# Editing a minibinder against Endonuclease III

Target, Endonuclease III: MGNKKKAKKIEKRNIKKLKEKAKKIIKELDKLFPEAKIALNFSNPWELYIAVVLSARNRDDVVNKVTENLFKKYKTIDDYANADIKEFSKDISKLGLYKQKAKHIITAAKIIKEKYNGALPDTMEELIKLPGVGRKTANIILWNAFKKAEGIAVDTHVRRLTRLFGLTKNTNPDKIEKDLMEIIPKEKWGNLPYKLIDYGRKYCPARCQHKNCPLQKFIVKNKK

Starting minibinder: MKEKLKKIAEVTDQFIDELEELMIQLAKKAEEGDEEADEYFTIVFQFYPPVARFYYKLEKILKQ

Structure prediction before any mutation:
């Protein structure tokens, strides 16, 4: 046990304790937020890809206002693939990083039209090849558009809270995802991020003193 | 006058490009836990709405 490699800090005994802790945390989150879900508006997988790309570093309610008009103006994959970059950039210019996001979305539309017969691919391997798509975005798309839980979407709330509860010591999102997948039942992967996001917003924001946090008993004192 | 405004619009467009490049780098460092980079991102990000509005107003004038 003590002679195991540092990369395997979670030994068999620690994994069992972490699974028990995660089960208790998830049980409380399920009680607090039985209906937690993605806040972004979309009607199909392609619209979800757009909304998620636009949502990077932007508030969901601002994205929803932009996409309300955007989805009326551009209706088919061809509309996006043939969009003028300057006009499309203007259409989303209220959002941060709008030039990069416009380039990503138009490029993705061309890829999907040419390589995927106009339909957003539904595998992790193919989604991460699209512009602006890492594992977090791919997990969001897979779960919310295709009901596939192939991983756990790790955002700043998930990272902060899972570290606060000692479910992971990693800071890198991909390593955090791997740690969480090892200790959390697969049927809980899809919705867990939304329950953690709601918990952070309602009870435990970034500089919380934890005086009224329902889950304060799970907070670790040494969270390196 | 119109040539000066056209150059100003061009420079403003390039400035937006530089802001995006900087913010992408700061965001990456902030995701790795760099709190100073996160603070700088917040500051730089505040320039987006007014600069973008200024650029598109210039574009409208130049199109007449």
């Amino acid at each position: 046990m003590g002679n195991k490699k540092k990369a395997k800090k979670i030994e068999k005994r620690n994994i069992k304790k972490l699974k028990e802790k995660a089960k208790k945390i998830i049980k409380e989150l399920d009680k607090l937020f039985p209906e937690a879900k993605i806040a972004l508006n979309f009607s199909n997988p392609w619209e979800l890809y757009i909304a998620v790309v636009l949502s990077a570093r932007n508030r969901d309610d601002v994205v929803n206002k932009v996409t309300e008009n955007l989805f009326k103006k551009y209706k088919t994959i061809d509309d996006y693939a043939n969009a003028d970059i300057k006009e499309f950039s203007k259409d989303i210019s209220k959002l941060g990083l709008y030039k990069q996001k416009a380039k990503h979305i138009i490029t993705a539309a061309k890829i999907i039209k040419e390589k995927y017969n106009g339909a957003l691919p539904d595998t992790m391997e193919e989604l991460i090849k699209l512009p602006g798509v890492g594992r977090k975005t791919a997990n969001i798309i897979l779960w919310n558009a295709f009901k596939k839980a192939e991983g756990i979407a790790v955002d700043t709330h998930v990272r902060r809270l899972t570290r606060l509860f000692g479910l992971t010591k990693n800071t890198n999102p991909d390593k955090i995802e791997k740690d969480l997948m090892e200790i959390i039942p697969k049927e809980k992967w899809g919705n867990l991020p939304y329950k953690l996001i709601d918990y952070g917003r309602k009870y435990c924001p970034a500089r919380c003193q934890h005086k009224n946090c329902p889950l304060q008993k799970f907070i670790v004192k040494n969270k390196k | 006058m119109k040539e000066k405004l056209k150059k100003i619009a061009e420079v403003t467009d390039q400035f937006i490009d530089e802001l995006e490049e900087l913010m992408i780098q700061l965001a990456k460092k902030a995701e790795e836990g760099d709190e100073e980079a996160d603070e700088y991102f917040t500051i730089v990000f505040q320039f987006y709405p007014p600069v973008a509005r200024f650029y598109y107003k210039l574009e409208k004038i130049l199109k007449q």

All structures and outcomes described here are computed predictions, and none has been confirmed by experiment.

## Candidate 1: Asp13 to Glu, Ile24 to Glu, Tyr56 to Phe

In the binder's first helix, Asp13 forms a salt bridge and a backbone hydrogen bond with target Lys99, while Ile24 rests against target Gln100. Both become Glu. In the second helix, Tyr56, which lies against target Lys90, Ser93 and Tyr98, becomes Phe.

This candidate is predicted to bind far worse than the starting design, which remains the parent, the design on which further edits are made. The modelled placement is too uncertain to give new contacts. A longer acid at 13, a new charge at 24 or the missing hydroxyl at 56 could each contribute.

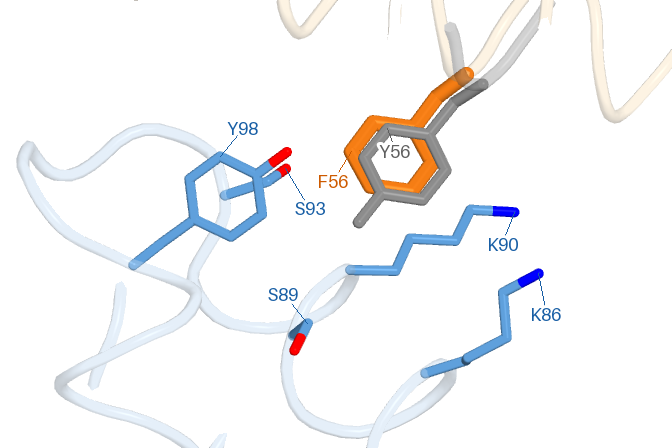
Tyr56 to Phe, with the old side chain in gray, the new one in orange, and target residues including Lys90, Ser93 and Tyr98 in blue. In every panel, a dashed line is a polar contact in that particular model; the description keeps to bonds found in a majority of the models.

## Candidate 2: Glu20 to Met, Glu31 to Tyr, Tyr56 to Leu

Binder Glu20, in the first helix, touches target Leu97 and Lys99 and hydrogen bonds to the backbone of target Tyr98, Lys99 and Gln100. It becomes Met. Glu31, which grazes target Arg159, becomes Tyr, and Tyr56 trades its ring for Leu.

Predicted binding is weaker, so the parent is kept. No reliable arrangement of the complex emerges. Met cannot reproduce a carboxylate's hold on several backbone groups, which is a plausible cause, although the other edits may share the blame.

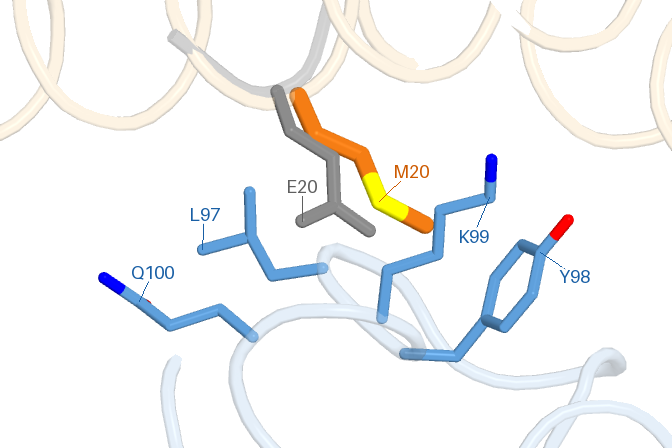
Glu20 to Met, overlaid on the parent's pose beside target Leu97, Tyr98, Lys99 and Gln100.

## Candidate 3: Ile16 to Lys, Phe41 to Tyr, Phe45 to Met

Three hydrophobic binder residues change. Ile16 in the first helix sits against target Tyr98 and Lys99. In the second helix, Phe41 contacts target Arg57 and Phe45 covers target Gly96.

The combination is computed to be strongly unfavorable and is dropped. Its contacts cannot be assigned with confidence. One possibility is that Lys at 16 replaces useful nonpolar packing with a positive charge beside the already positive target Lys99.

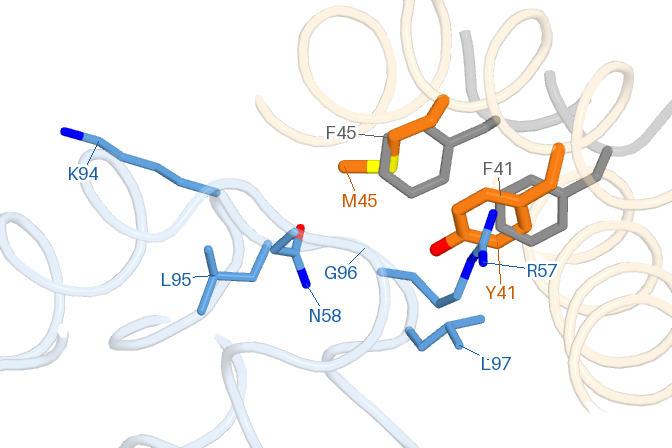
Phe45 to Met and Phe41 to Tyr, near target Arg57, Asn58, Gly96 and Leu97.

## Candidate 4: Asp17 to Ala, Ala27 to Leu, Tyr56 to Ile

Binder Asp17 supplies a second salt bridge to target Lys99, and Ala27, farther along the first helix, only brushes target Arg57. They become Ala and Leu, while Ile replaces the Tyr56 ring next to target Tyr98.

The result is expected to be a much weaker binder, with no dependable pose, and the parent stands. Ala cannot make the salt bridge, Leu needs more room, and a branched Ile is a poor mimic of a flat ring. Their separate costs are unknown.

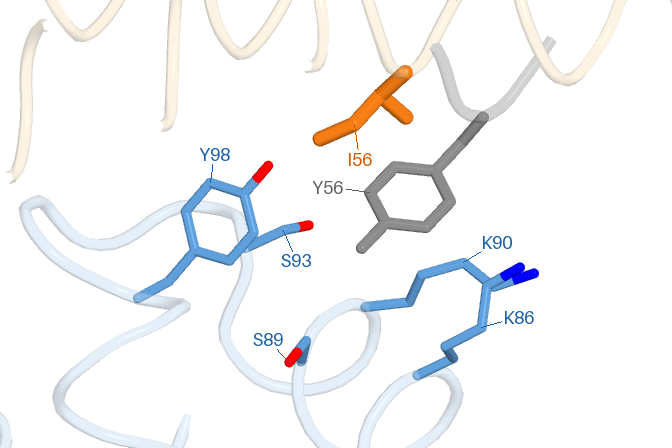
Tyr56 to Ile, with target Lys90, Ser93 and Tyr98 among its surroundings.

## Candidate 5: Asp13 to Gln, Ile16 to Val, Glu20 to Val

All three edited residues lie on one face of the binder's first helix and contact target Lys99. The edits neutralize two acids and shorten the hydrophobic side chain between them.

Together they are expected to reduce affinity greatly, and none is kept. The binder's position becomes uncertain. A likely reason is that target Lys99 loses much of its complementary charge, while Val at 20 has no side-chain atoms that can hydrogen bond to the target backbone.

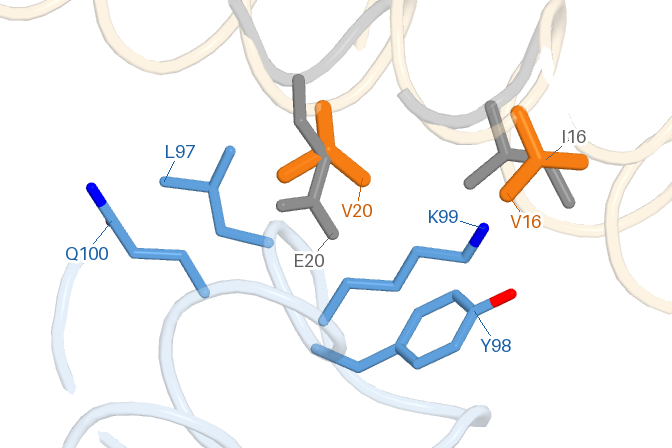
Glu20 to Val and Ile16 to Val, superimposed on the parent's pose with target Leu97 through Gln100.

## Candidate 6: Glu31 to Arg, Phe45 to Ile, Tyr56 to Arg

Arg replaces both binder Glu31, near target Arg159, and binder Tyr56, which contacts target Lys90, Ser93 and Tyr98. Ile takes the place of Phe45 over target Gly96.

Predicted binding is far weaker, leaving the parent in place. There is no trustworthy pose to inspect, but both arginines are introduced near positive target residues. Repulsion is therefore a reasonable guess, alongside the loss of two aromatic rings.

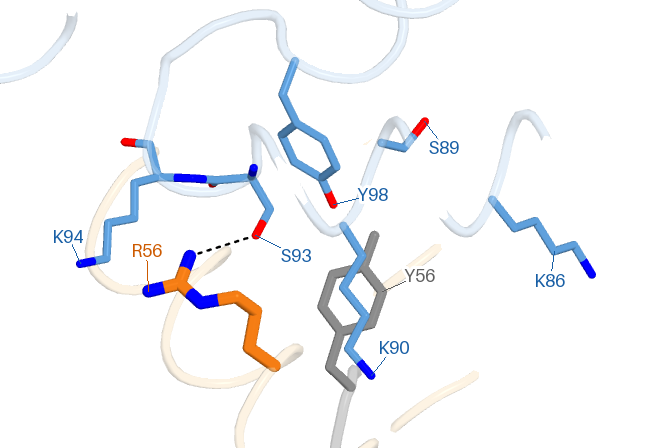
Tyr56 to Arg, shown with target residues including Lys90, Ser93, Lys94 and Tyr98.

## Candidate 7: Ile8 to Leu, Pro49 to Leu, Lys60 to Asp

Binder Ile8 lies in the first helix, and Pro49 and Lys60 lie in the second. None makes a consistent contact with the target. The first two become Leu, and the third reverses its charge.

This candidate is predicted to bind far better and becomes the parent, carrying all three edits forward. Asp60 forms a salt bridge with target Lys90, Leu49 lightly touches target Lys94, and Leu8 still has no regular partner. Nearby, binder Tyr48 exchanges packing against target Leu97 for a hydrogen bond to its backbone.

The charge reversal may turn repulsion into attraction. Removing proline may also steady the second helix, since proline lacks the amide hydrogen that a helical hydrogen bond needs. Because the edits arrive together, the gain cannot be assigned to any one of them.

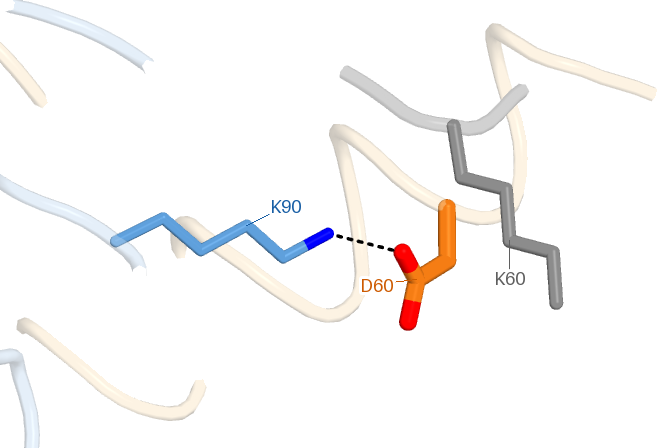
Lys60 to Asp, opposite target Lys90.

## Candidate 8: Phe45 to Lys

Binder Phe45 lies against Gly96 in a target loop. This single edit replaces its ring with a flexible chain ending in a positive charge.

The edit is expected to enhance affinity, and the candidate becomes the new parent. Lys45 hydrogen bonds to target Asn58 and to the backbone of target Arg57, while binder Phe41 gains packing against target Leu97. Lys probably helps by reaching polar groups with which Phe cannot form such bonds. Even beside an arginine, a positive side chain can be useful if it finds suitable acceptors.

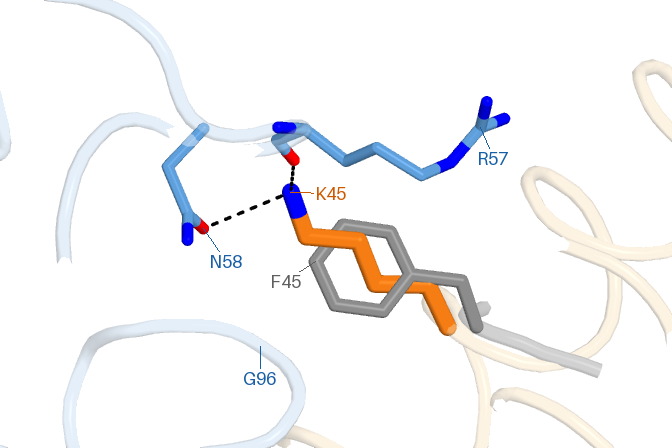
Phe45 to Lys, with target Arg57, Asn58 and Gly96.

## Candidate 9: Glu31 to Asp, Glu32 to Met, Asp38 to Ser

In the parent, binder Glu31 makes a backbone hydrogen bond with target Arg159, and Glu32 skims target Arg159 and Thr171. Asp38, in the second helix, forms a salt bridge with target Arg57.

With all three replaced, predicted binding is about the same, and the parent is retained. Asp31 now pairs with target Arg57, which Ser38 only grazes, and Met32 makes slight contact with target Asn172. The new salt bridge may compensate for the lost one.

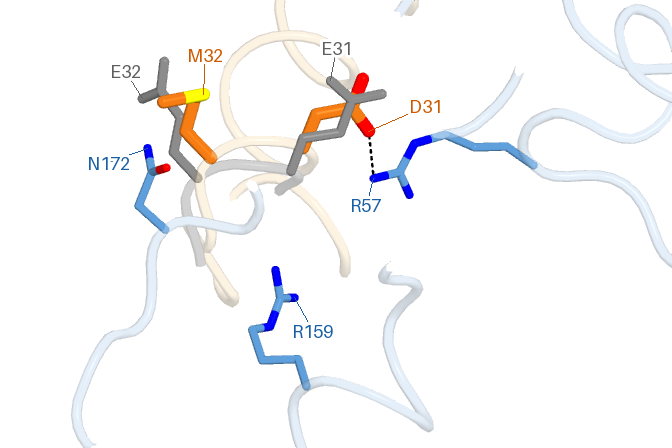
Glu31 to Asp and Glu32 to Met, with target Arg57, Arg159 and Asn172.

## Candidate 10: Leu5 to Ile

Leu5, near the start of the binder's first helix, has no lasting target contact. Ile is the same size but branches closer to the backbone.

The edit is computed to be roughly neutral and is not adopted. Ile5 also stays out of the interface, which probably explains why the swap matters so little.

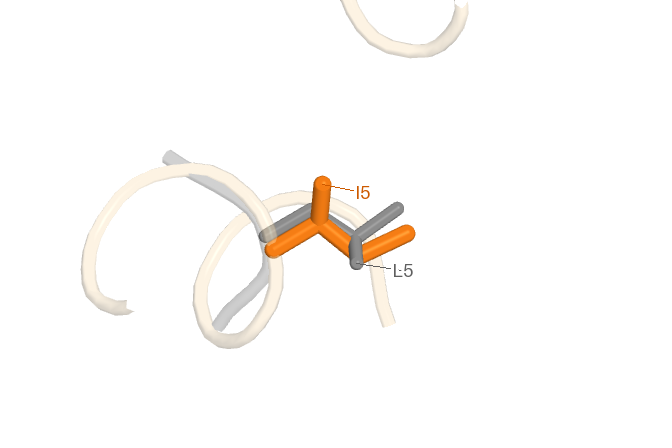
Leu5 to Ile, with no target residue near enough to draw.

## Candidate 11: Glu20 to Phe

Binder Glu20 now changes alone. Its carboxylate, hydrogen bonded to the backbone of target Tyr98, Lys99 and Gln100, gives way to an aromatic ring.

The candidate is predicted to bind far worse and is set aside, with no well-defined pose. Those target residues begin a helix, where exposed backbone NH groups suit a negative acceptor. Phe cannot cap them and adds bulk. This isolated edit supports the inference that losing Glu20 also hurts the Met and Val candidates.

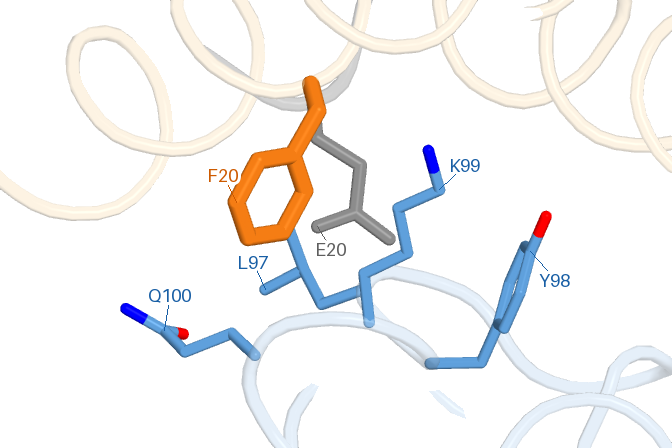
Glu20 to Phe, beside target Leu97, Tyr98, Lys99 and Gln100.

## Candidate 12: Asp38 to Ser, Ile43 to Gln, Tyr48 to Glu

These edits all fall in the binder's second helix. Asp38 pairs with target Arg57, and Ile43 has no consistent target contact. Tyr48 lies against target Gly96 and Tyr98 and hydrogen bonds to the backbone of target Leu97 and Tyr98.

This version is expected to be a weaker binder, so the parent stays. Ser38 hydrogen bonds to target Arg57 in place of the salt bridge, and Gln43 remains unengaged. Glu48 keeps the bond to target Leu97 and the packing against Tyr98, but loses the Gly96 contact and the Tyr98 backbone bond.

Elsewhere, binder Lys45 loses its bond to target Asn58 and settles against Gly96. Binder Leu49 gains packing with target Lys94, and Tyr56 bonds to the backbone of target Lys90. These gains apparently fail to cover the losses. Since Ser38 also appears in a neutral candidate, suspicion falls on Glu48, although that earlier candidate has Asp31 as possible compensation.

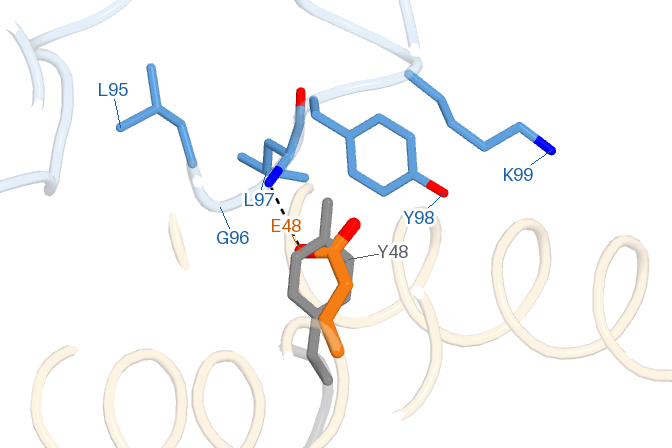
Tyr48 to Glu, along the target stretch from Leu95 to Lys99.

## Candidate 13: Tyr56 to His

Binder Tyr56 rests against target Lys90, Ser93 and Tyr98. His offers a smaller, more polar ring.

Expected affinity is essentially unchanged, and Tyr is kept. His56 preserves the packing with target Lys90 and Ser93 and hydrogen bonds to Tyr98, suggesting that another polar ring can serve here. Phe, Leu, Ile and Arg appear at this position only alongside other edits, so their individual effects remain unresolved.

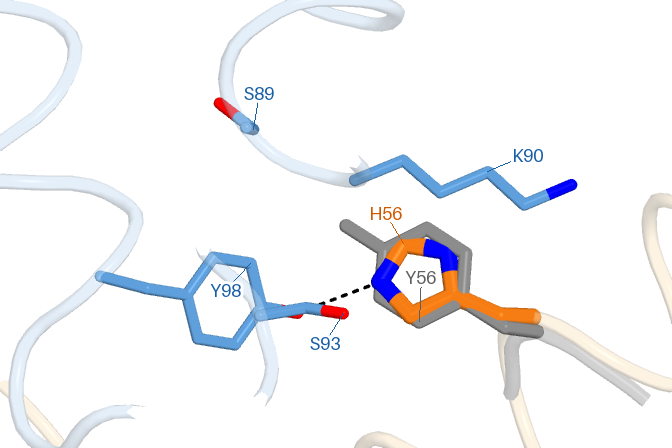
Tyr56 to His, with target Ser89, Lys90, Ser93 and Tyr98.

## Candidate 14: Glu32 to Met

Binder Glu32, in only glancing contact with target Arg159 and Thr171, becomes Met, this time with no other edit.

The candidate is predicted to bind about as well as the parent and is not carried forward. Met32 lies against target Asn172 and Pro173, but this added contact brings no evident benefit, perhaps because it sits at the edge of the interface.

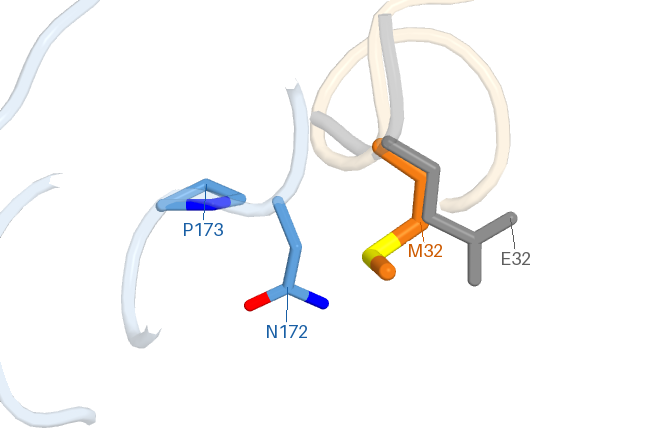
Glu32 to Met, next to target Asn172 and Pro173.

## Candidate 15: Glu31 to Asp, Glu39 to Arg, Leu49 to Gln

Binder Glu31 has its backbone hydrogen bond with target Arg159. In the second helix, Glu39 forms a salt bridge with target Arg207, and Leu49 brushes the target loop from Ser93 to Gly96.

The three edits leave predicted binding much the same, and the parent is unchanged. Asp31 keeps the backbone bond and adds a salt bridge to target Arg57, Arg39 loses steady contact, and Gln49 hydrogen bonds to the backbone of target Lys94. The gains and the loss may cancel, or each may simply be small.

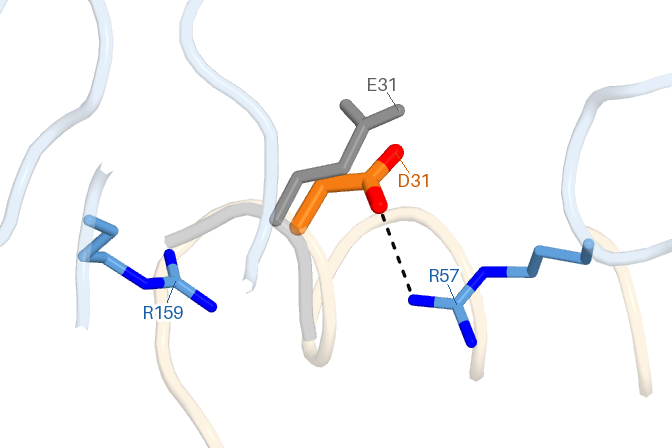
Glu31 to Asp, with target Arg57 and Arg159.

## Candidate 16: Gln14 to Glu

Gln14, in the binder's first helix, makes no regular contact with the target. Glu adds a negative charge with little change in shape.

The edit is computed to make little difference and is left out. Glu14 finds no target partner either, suggesting that extra negative charge does little unless it is placed where it can pair.

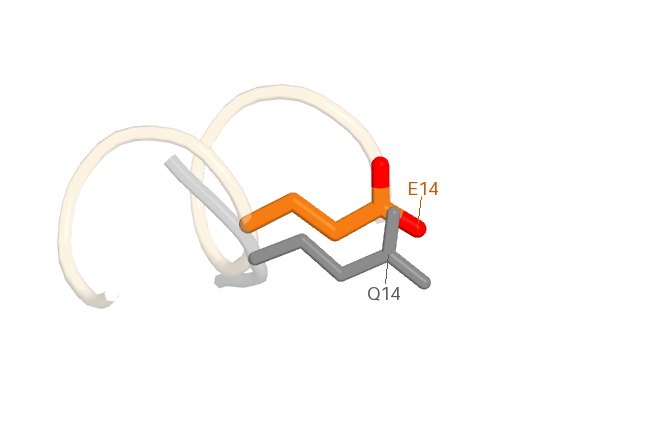
Gln14 to Glu, with no target residue within drawing distance.

## The final design: Ile8 to Leu, Phe45 to Lys, Pro49 to Leu, Lys60 to Asp

Candidate 8 is the best design overall. It is predicted to bind far better than the starting design, and its interface is modelled with confidence.

Final sequence: MKEKLKKLAEVTDQFIDELEELMIQLAKKAEEGDEEADEYFTIVKQFYLPVARFYYKLEDILKQ

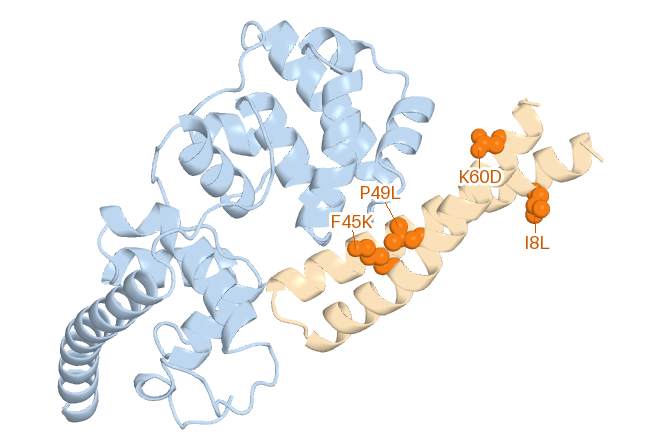
The whole final complex, with the target in pale blue, the binder in pale orange, and side chains that differ from the start as orange spheres.

## What this target wants from a binder

The predictions favor a binder built around the target segment from Gly96 to Gln100. The clearest requirement is binder Glu20, whose carboxylate meets the backbone at the start of a target helix. Around it, Asp13 and Asp17 pair with target Lys99, while Ile16, Met23, Ile24, Phe41 and Ala52 supply nonpolar packing around target Leu97 and Tyr98. Binder Tyr48 adds both packing and hydrogen bonds. Support for these surrounding positions comes only from modelled contacts and, for some, grouped edits.

Along the second helix, the predictions favor Lys over Phe at 45, where it donates hydrogen bonds to target Arg57 and Asn58, and they accept either Tyr or His at 56. They also favor an acid at 60, facing target Lys90, together with a residue other than proline at 49, though these changes are not separated from each other or from Leu8. The edits tried at 5, 14, 31, 32 and 39 offer no evident gain.

The predictions argue most directly against a hydrophobic replacement for Glu20. More tentatively, they argue against removing the acids around target Lys99, replacing Tyr48 with an acid, or placing positive side chains beside the target's lysines and arginines without an acceptor to receive them.